# Reading a minibinder's interface with ZapA

A tyrosine lies on a β-strand of ZapA, a bacterial cell division protein, offering a partner both an aromatic ring and a polar hydroxyl. Around it, strands and helices form the site addressed by a helical minibinder of 63 residues.

Target sequence: MVAEKTSITITIRGKKYSFRTEADSLRVQQVVELVNHKLDELDQQSMSHHKGGVSETRLVMLALLNFVDESLTCQQSLSEIESRSELLLKEISLVGV

Starting binder: SSFPEKARAAISIAESLARRSRRGEPPDEEGEREAISLLFSMIADGSPLAPPVIIEVASLILS

Predicted complex (target, then binder):
Amino acid sequence: MVAEKTSITITIRGKKYSFRTEADSLRVQQVVELVNHKLDELDQQSMSHHKGGVSETRLVMLALLNFVDESLTCQQSLSEIESRSELLLKEISLVGV
Amino acid sequence: SSFPEKARAAISIAESLARRSRRGEPPDEEGEREAISLLFSMIADGSPLAPPVIIEVASLILS
Repeated sequence: MVAEKTSITITIRGKKYSFRTEADSLRVQQVVELVNHKLDELDQQSMSHHKGGVSETRLVMLALLNFVDESLTCQQSLSEIESRSELLLKEISLVGV
Repeated sequence: SSFPEKARAAISIAESLARRSRRGEPPDEEGEREAISLLFSMIADGSPLAPPVIIEVASLILS
């Protein structure tokens, strides 16, 4: 078994994308499902009716930007949880001494 | 195949695509596919630095 990288091909909106990754097939499938779900949302939210010839690339990039925005929001929330947890551990330590 | 190589390649391709668009040239579909494939690779790898690269590539391609 090749230890660290495999070449895989995924299909998004009828186009194939090939890349090498260390991720296993389960993680790759999760990424594909996330991207497809976001693309379906963007299609449903489009106010101007698109044609099949308009920029699939633009839709994919918008989906990835939305993913980035969610990731940054999540990182902010985790940082806040870490800060509150540190304060709580400090309070517990003061009581238990 | 490392993250700096993938990031550099994706940004370079996106810069070329942006220049073609400003000249009114038709899109390079193979270049678009390659850039997006590199972004998918970085996301699948779980790199915490993928978000800044995605933003840079998107600003070039969508502009």

All structures and binding outcomes here come from computation, not from laboratory measurement. Each variant is built on and compared with the template, the best design so far.

## 1. F40N

What happens when Phe40, on the binder's second helix, becomes asparagine?

Result: The variant is expected to be a much weaker binder. Phe40 rests against ZapA's Ile10, Ile12, Tyr17, Phe19 and Val35, whereas the variant has no reliable docked position. A small polar amide probably cannot fill this hydrophobic pocket.

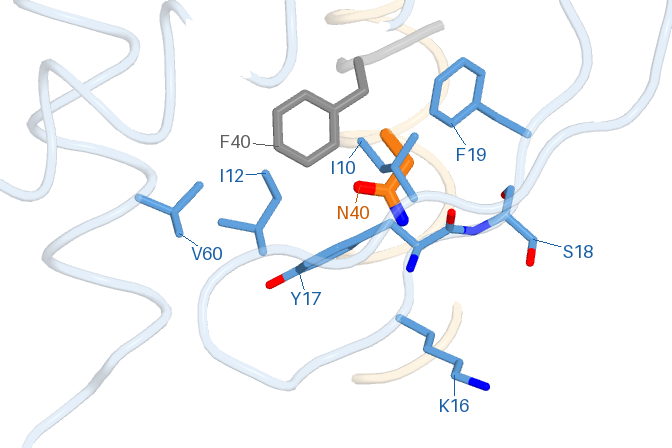
F40N laid onto the template's pose near ZapA's Ile10, Ile12, Tyr17 and Phe19, with the old side chain gray, the new one orange and target residues blue. In every panel, a dashed line is a polar contact in that particular model; the description keeps to bonds found in a majority of the models.

## 2. R33W

How does tryptophan fare in place of Arg33, on the same helix?

Result: The predicted effect is negative. Arg33 hydrogen-bonds to the target's Lys16 backbone and leans on Tyr17; with tryptophan, the docking becomes uncertain. The broad double ring may fit this strand poorly.

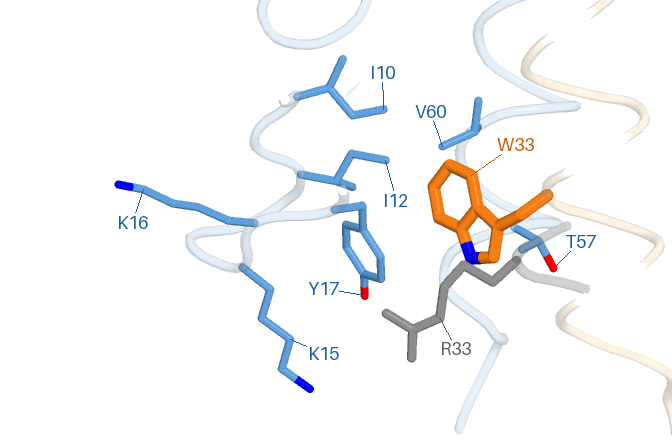
R33W beside ZapA's Lys15, Lys16 and Tyr17.

## 3. I61V

Does trimming one carbon from Ile61, on the third helix, matter?

Result: This is a better predicted binder, and it becomes the template. Valine keeps isoleucine's contact with ZapA's Met61. Elsewhere, binder Glu29 and Glu32 gain salt bridges to target Lys15 and Arg58, while binder Leu39 and Leu62 lose contact with Met61. The smaller side chain may let the helices settle differently.

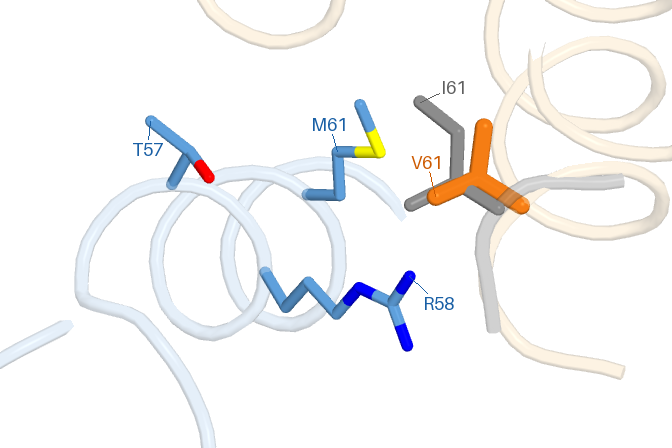
I61V with ZapA's Thr57, Arg58 and Met61.

## 4. G46A and I54L

What if the binder's loop residue Gly46 becomes alanine while Ile54, on the third helix, becomes leucine?

Result: The pair makes a far poorer predicted binder. In the template, Gly46 only grazes target Arg27, and Ile54 sits against Leu64 and Val68. The variant yields no dependable pose. Either a stiffer loop or altered side-chain branching could be responsible.

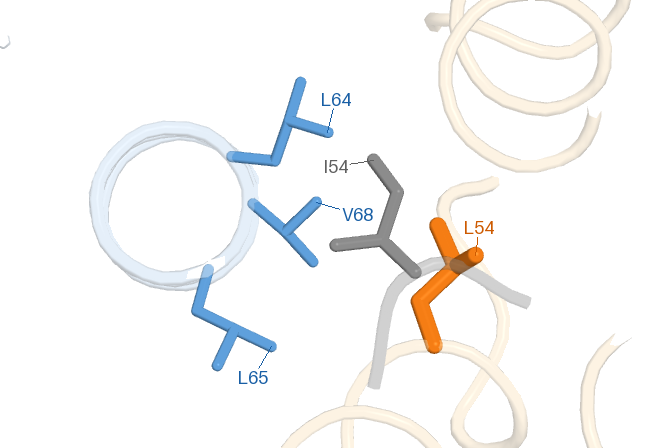
I54L near ZapA's Leu64, Leu65 and Val68.

## 5. I43K and D45E

What follows from lysine at binder position 43 and glutamate at 45, late in the second helix?

Result: The predicted effect is strongly negative. Ile43 touches target Val31 and Leu64, and Asp45 hydrogen-bonds to Thr21 and the Glu22 backbone. The variant cannot be placed with confidence. A charge among hydrophobic neighbors is a plausible cause, though the mutations are not separated.

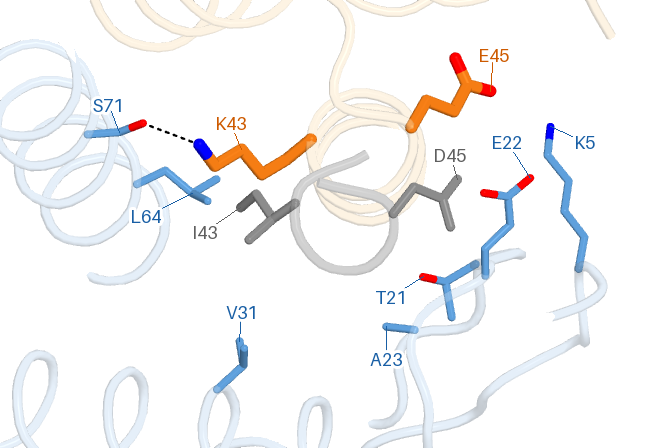
I43K and D45E near ZapA's Thr21, Glu22, Val31 and Leu64.

## 6. R33Y and S37Y

How do two tyrosines, one turn apart on the second helix, change things?

Result: The variant is expected to be a stronger binder, and both mutations enter the template. Tyr33 preserves arginine's contacts with the target's Lys16 backbone and Tyr17. Where Ser37 merely brushed the strand, Tyr37 lies against ZapA's Tyr17 and Phe19. Added aromatic packing may outweigh the loss of the Glu29 and Glu32 salt bridges, but neither tyrosine can be credited alone.

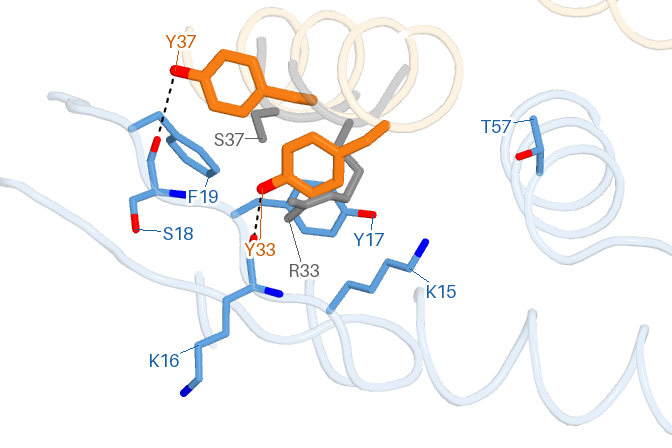
R33Y and S37Y alongside ZapA's Lys16, Tyr17 and Phe19.

## 7. A58S

What does adding a hydroxyl to the binder's Ala58, on the third helix, do?

Result: It gives a much poorer predicted binder. Ala58 nestles against target Met61 and Leu65, and with serine no convincing pose emerges. Burying a hydroxyl between these nonpolar side chains is probably costly.

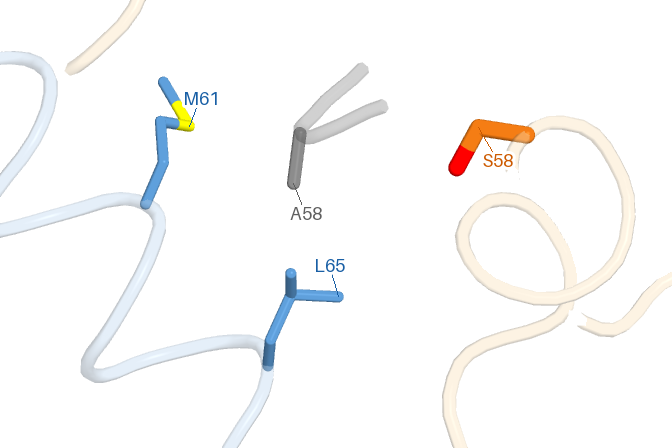
A58S laid onto the template's pose by ZapA's Met61 and Leu65.

## 8. P51I

And isoleucine for Pro51, early in the binder's third helix?

Result: The predicted effect is neutral, so proline stays. Pro51 touches target Val68, while isoleucine meets Leu72 instead, and binder Tyr37 loses its contact with Phe19. This looks like an even trade of hydrophobic contacts.

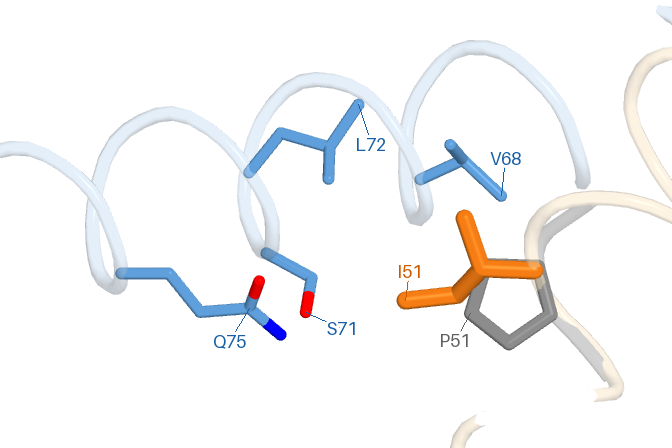
P51I with ZapA's Val68 and Leu72.

## 9. D45V

What happens when Asp45, at the end of the binder's second helix, turns into valine?

Result: A far weaker binder is expected. By now Asp45 only skims target Arg20; valine makes no lasting contact, and binder Pro51 leaves Val68. These contacts hardly explain so large a change. Aspartate may help shape the helix end.

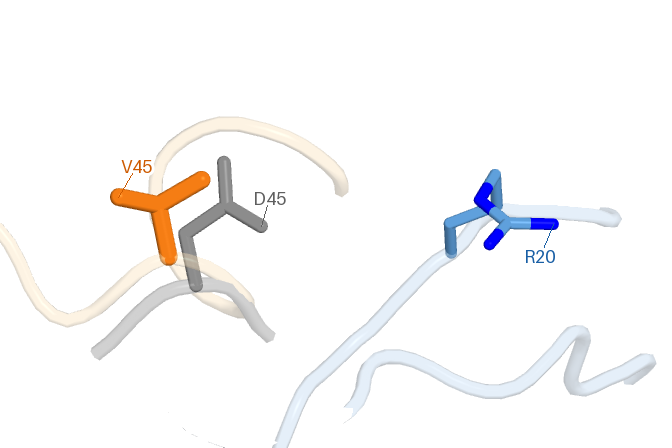
D45V near ZapA's Arg20.

## 10. L39V

Does the second helix respond to shortening Leu39 to valine?

Result: The predicted effect is sharply negative. Leucine spans target Met61 and Leu64, but valine reaches only Leu64. Binder Tyr37, Pro51 and Ile54 also lose contacts, although Ile55 gains one. Leucine's reach seems to help seat both helices.

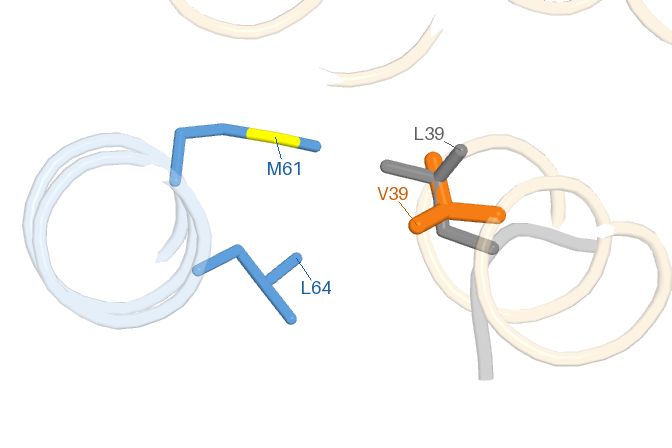
L39V with ZapA's Met61 and Leu64.

## 11. Y33E and V61L

What about glutamate for Tyr33 on the second helix, together with leucine for Val61 on the third?

Result: This variant is a much poorer predicted binder. In the template, Tyr33 engages target Lys16 and Tyr17, and Val61 meets Met61; the variant's placement is unreliable. Losing the ring, crowding the methionine, or both could account for it.

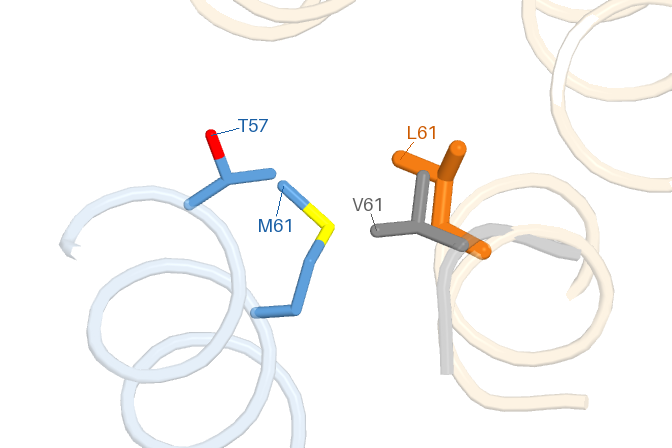
V61L near ZapA's Thr57 and Met61.

## 12. A58V and V61I

How does the third helix take valine at 58 along with a return to isoleucine at 61?

Result: The binder is expected to be much weaker. Both new side chains still touch target Met61, but position 58 loses Leu65, binder Val57 loses Met61, and the backbone hydrogen bond from binder Leu62 to target Arg58 disappears. The combined bulk may push the helix away, in keeping with variant 3.

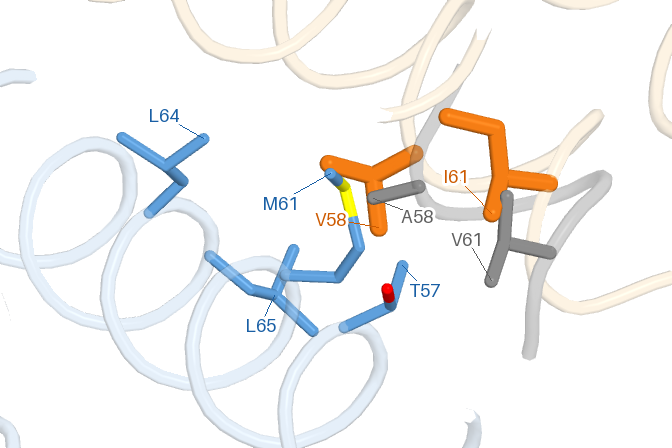
A58V and V61I near ZapA's Met61, Leu64 and Leu65.

## 13. A44L

What comes of enlarging Ala44, on the binder's second helix, to leucine?

Result: The predicted effect is positive, and Leu44 joins the template. Alanine touches target Phe19 and makes a backbone hydrogen bond to Thr21. Leucine gives up that bond but reaches Val28 as well as Phe19. Binder Phe40 also shifts from Tyr17 toward Phe19 and Val35. The longer side chain appears to fill spare hydrophobic space.

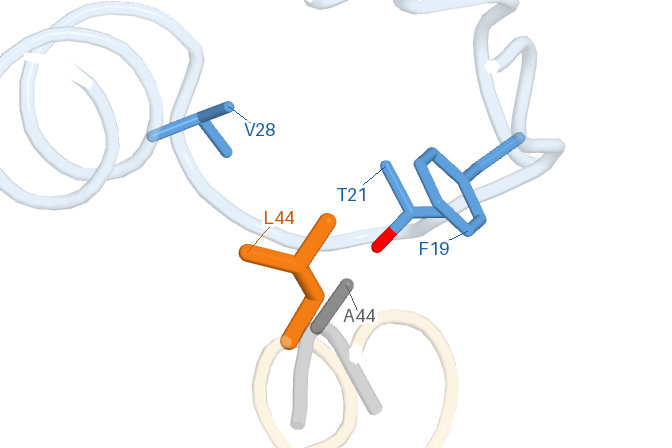
A44L with ZapA's Phe19, Thr21 and Val28.

## 14. I36W and F40Q

Suppose the second helix takes tryptophan at 36 and glutamine at 40: what then?

Result: We get a far poorer predicted binder. Ile36 fits against target Tyr17, Thr57 and Val60, and Phe40 fills the neighboring pocket; the variant has no trustworthy pose. Variant 1 suggests that an amide at 40 could be enough, leaving tryptophan's part unknown.

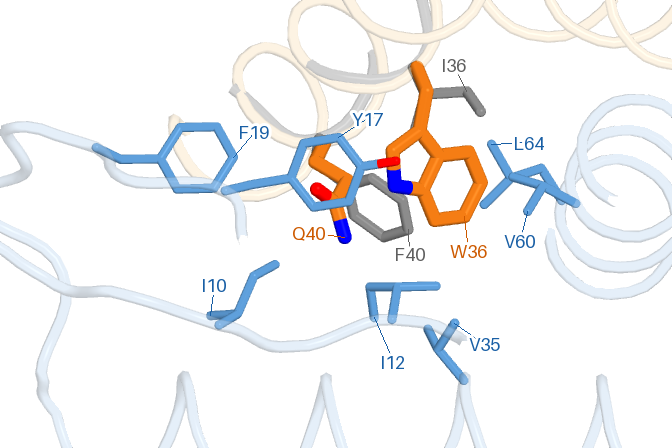
I36W and F40Q laid onto the template's pose among ZapA's Ile10, Ile12, Tyr17, Phe19 and Val60.

## 15. E32M

How does methionine compare with Glu32 on the binder's second helix?

Result: The variant is expected to be a much weaker binder. Glutamate both touches and hydrogen-bonds to target Thr57. Methionine touches Gly53, Val54 and Thr57 without that bond, and binder Phe40 loses Ile10. Wider contact apparently cannot replace a well-placed polar interaction.

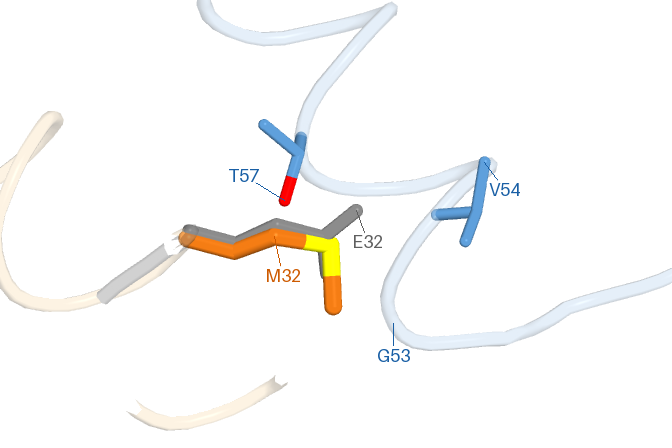
E32M by ZapA's Gly53, Val54 and Thr57.

## 16. E32T and P51M

What if Glu32 becomes threonine while Pro51, on the third helix, becomes methionine?

Result: The predicted effect is heavily negative. The template's contacts from these positions to target Thr57 and Val68 give way to an uncertain pose. Threonine may be too short to make glutamate's hydrogen bond, although methionine could also contribute.

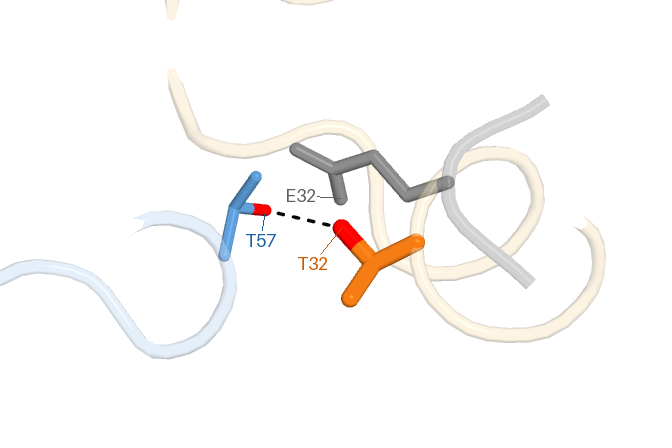
E32T near ZapA's Thr57.

## 17. F3D

What does aspartate do in place of Phe3, on the binder's first helix?

Result: Predicted binding is essentially unchanged, and the template keeps phenylalanine. Neither residue contacts ZapA consistently, which probably explains the tolerance. A hydrogen bond from binder Asp45 to target Thr21 appears without evident benefit.

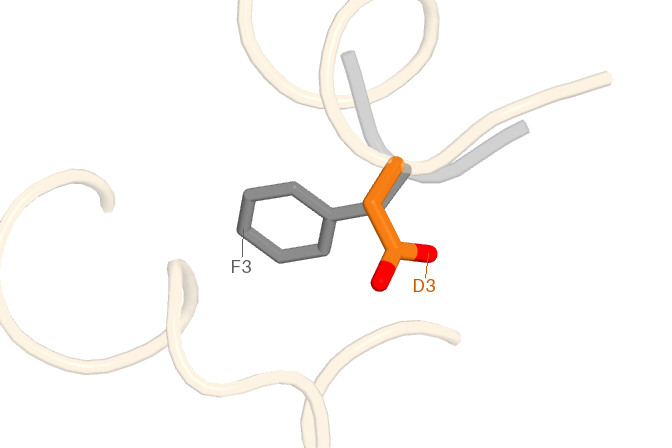
F3D, with no target residue close enough to be drawn.

## What ZapA wants from a binder

The best design overall is variant 13, carrying R33Y, S37Y, A44L and I61V. It is a far better predicted binder than the start, with a confidently modelled interface.

Final binder: SSFPEKARAAISIAESLARRSRRGEPPDEEGEYEAIYLLFSMILDGSPLAPPVIIEVASLVLS

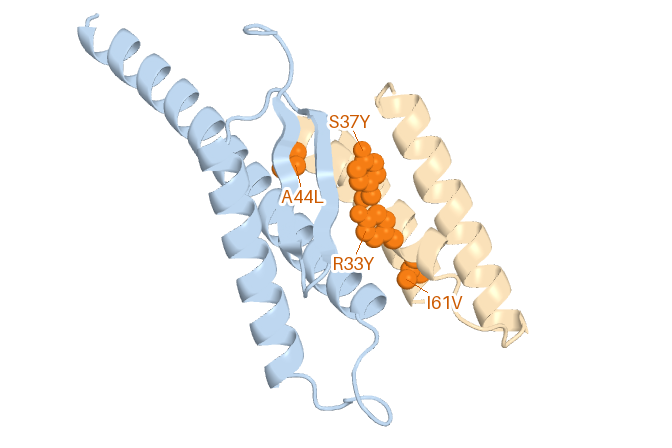
The final complex, with ZapA pale blue, the binder pale orange and the side chains that differ from the start as orange spheres.

On the binder's second helix, the predictions favor Phe40 in the hydrophobic pocket, Leu39 spanning target Met61 and Leu64, and Leu44 reaching target Phe19 and Val28. They favor tyrosines at 33 and 37, as a pair, along the strand, and Glu32 hydrogen-bonded to target Thr57. Ile36 and Ile43 add nonpolar packing, though neither is tested alone.

On the third helix, they favor small nonpolar side chains, Ala58 and Val61, against ZapA's Met61, with Pro51, Ile54 and Ile55 covering target Val68.

The predictions argue against polar side chains at binder positions 40 and 58, added bulk at 58 and 61 together, valine at 39, tryptophan at 33 and methionine at 32. They also favor keeping Asp45, for reasons its contacts leave unclear.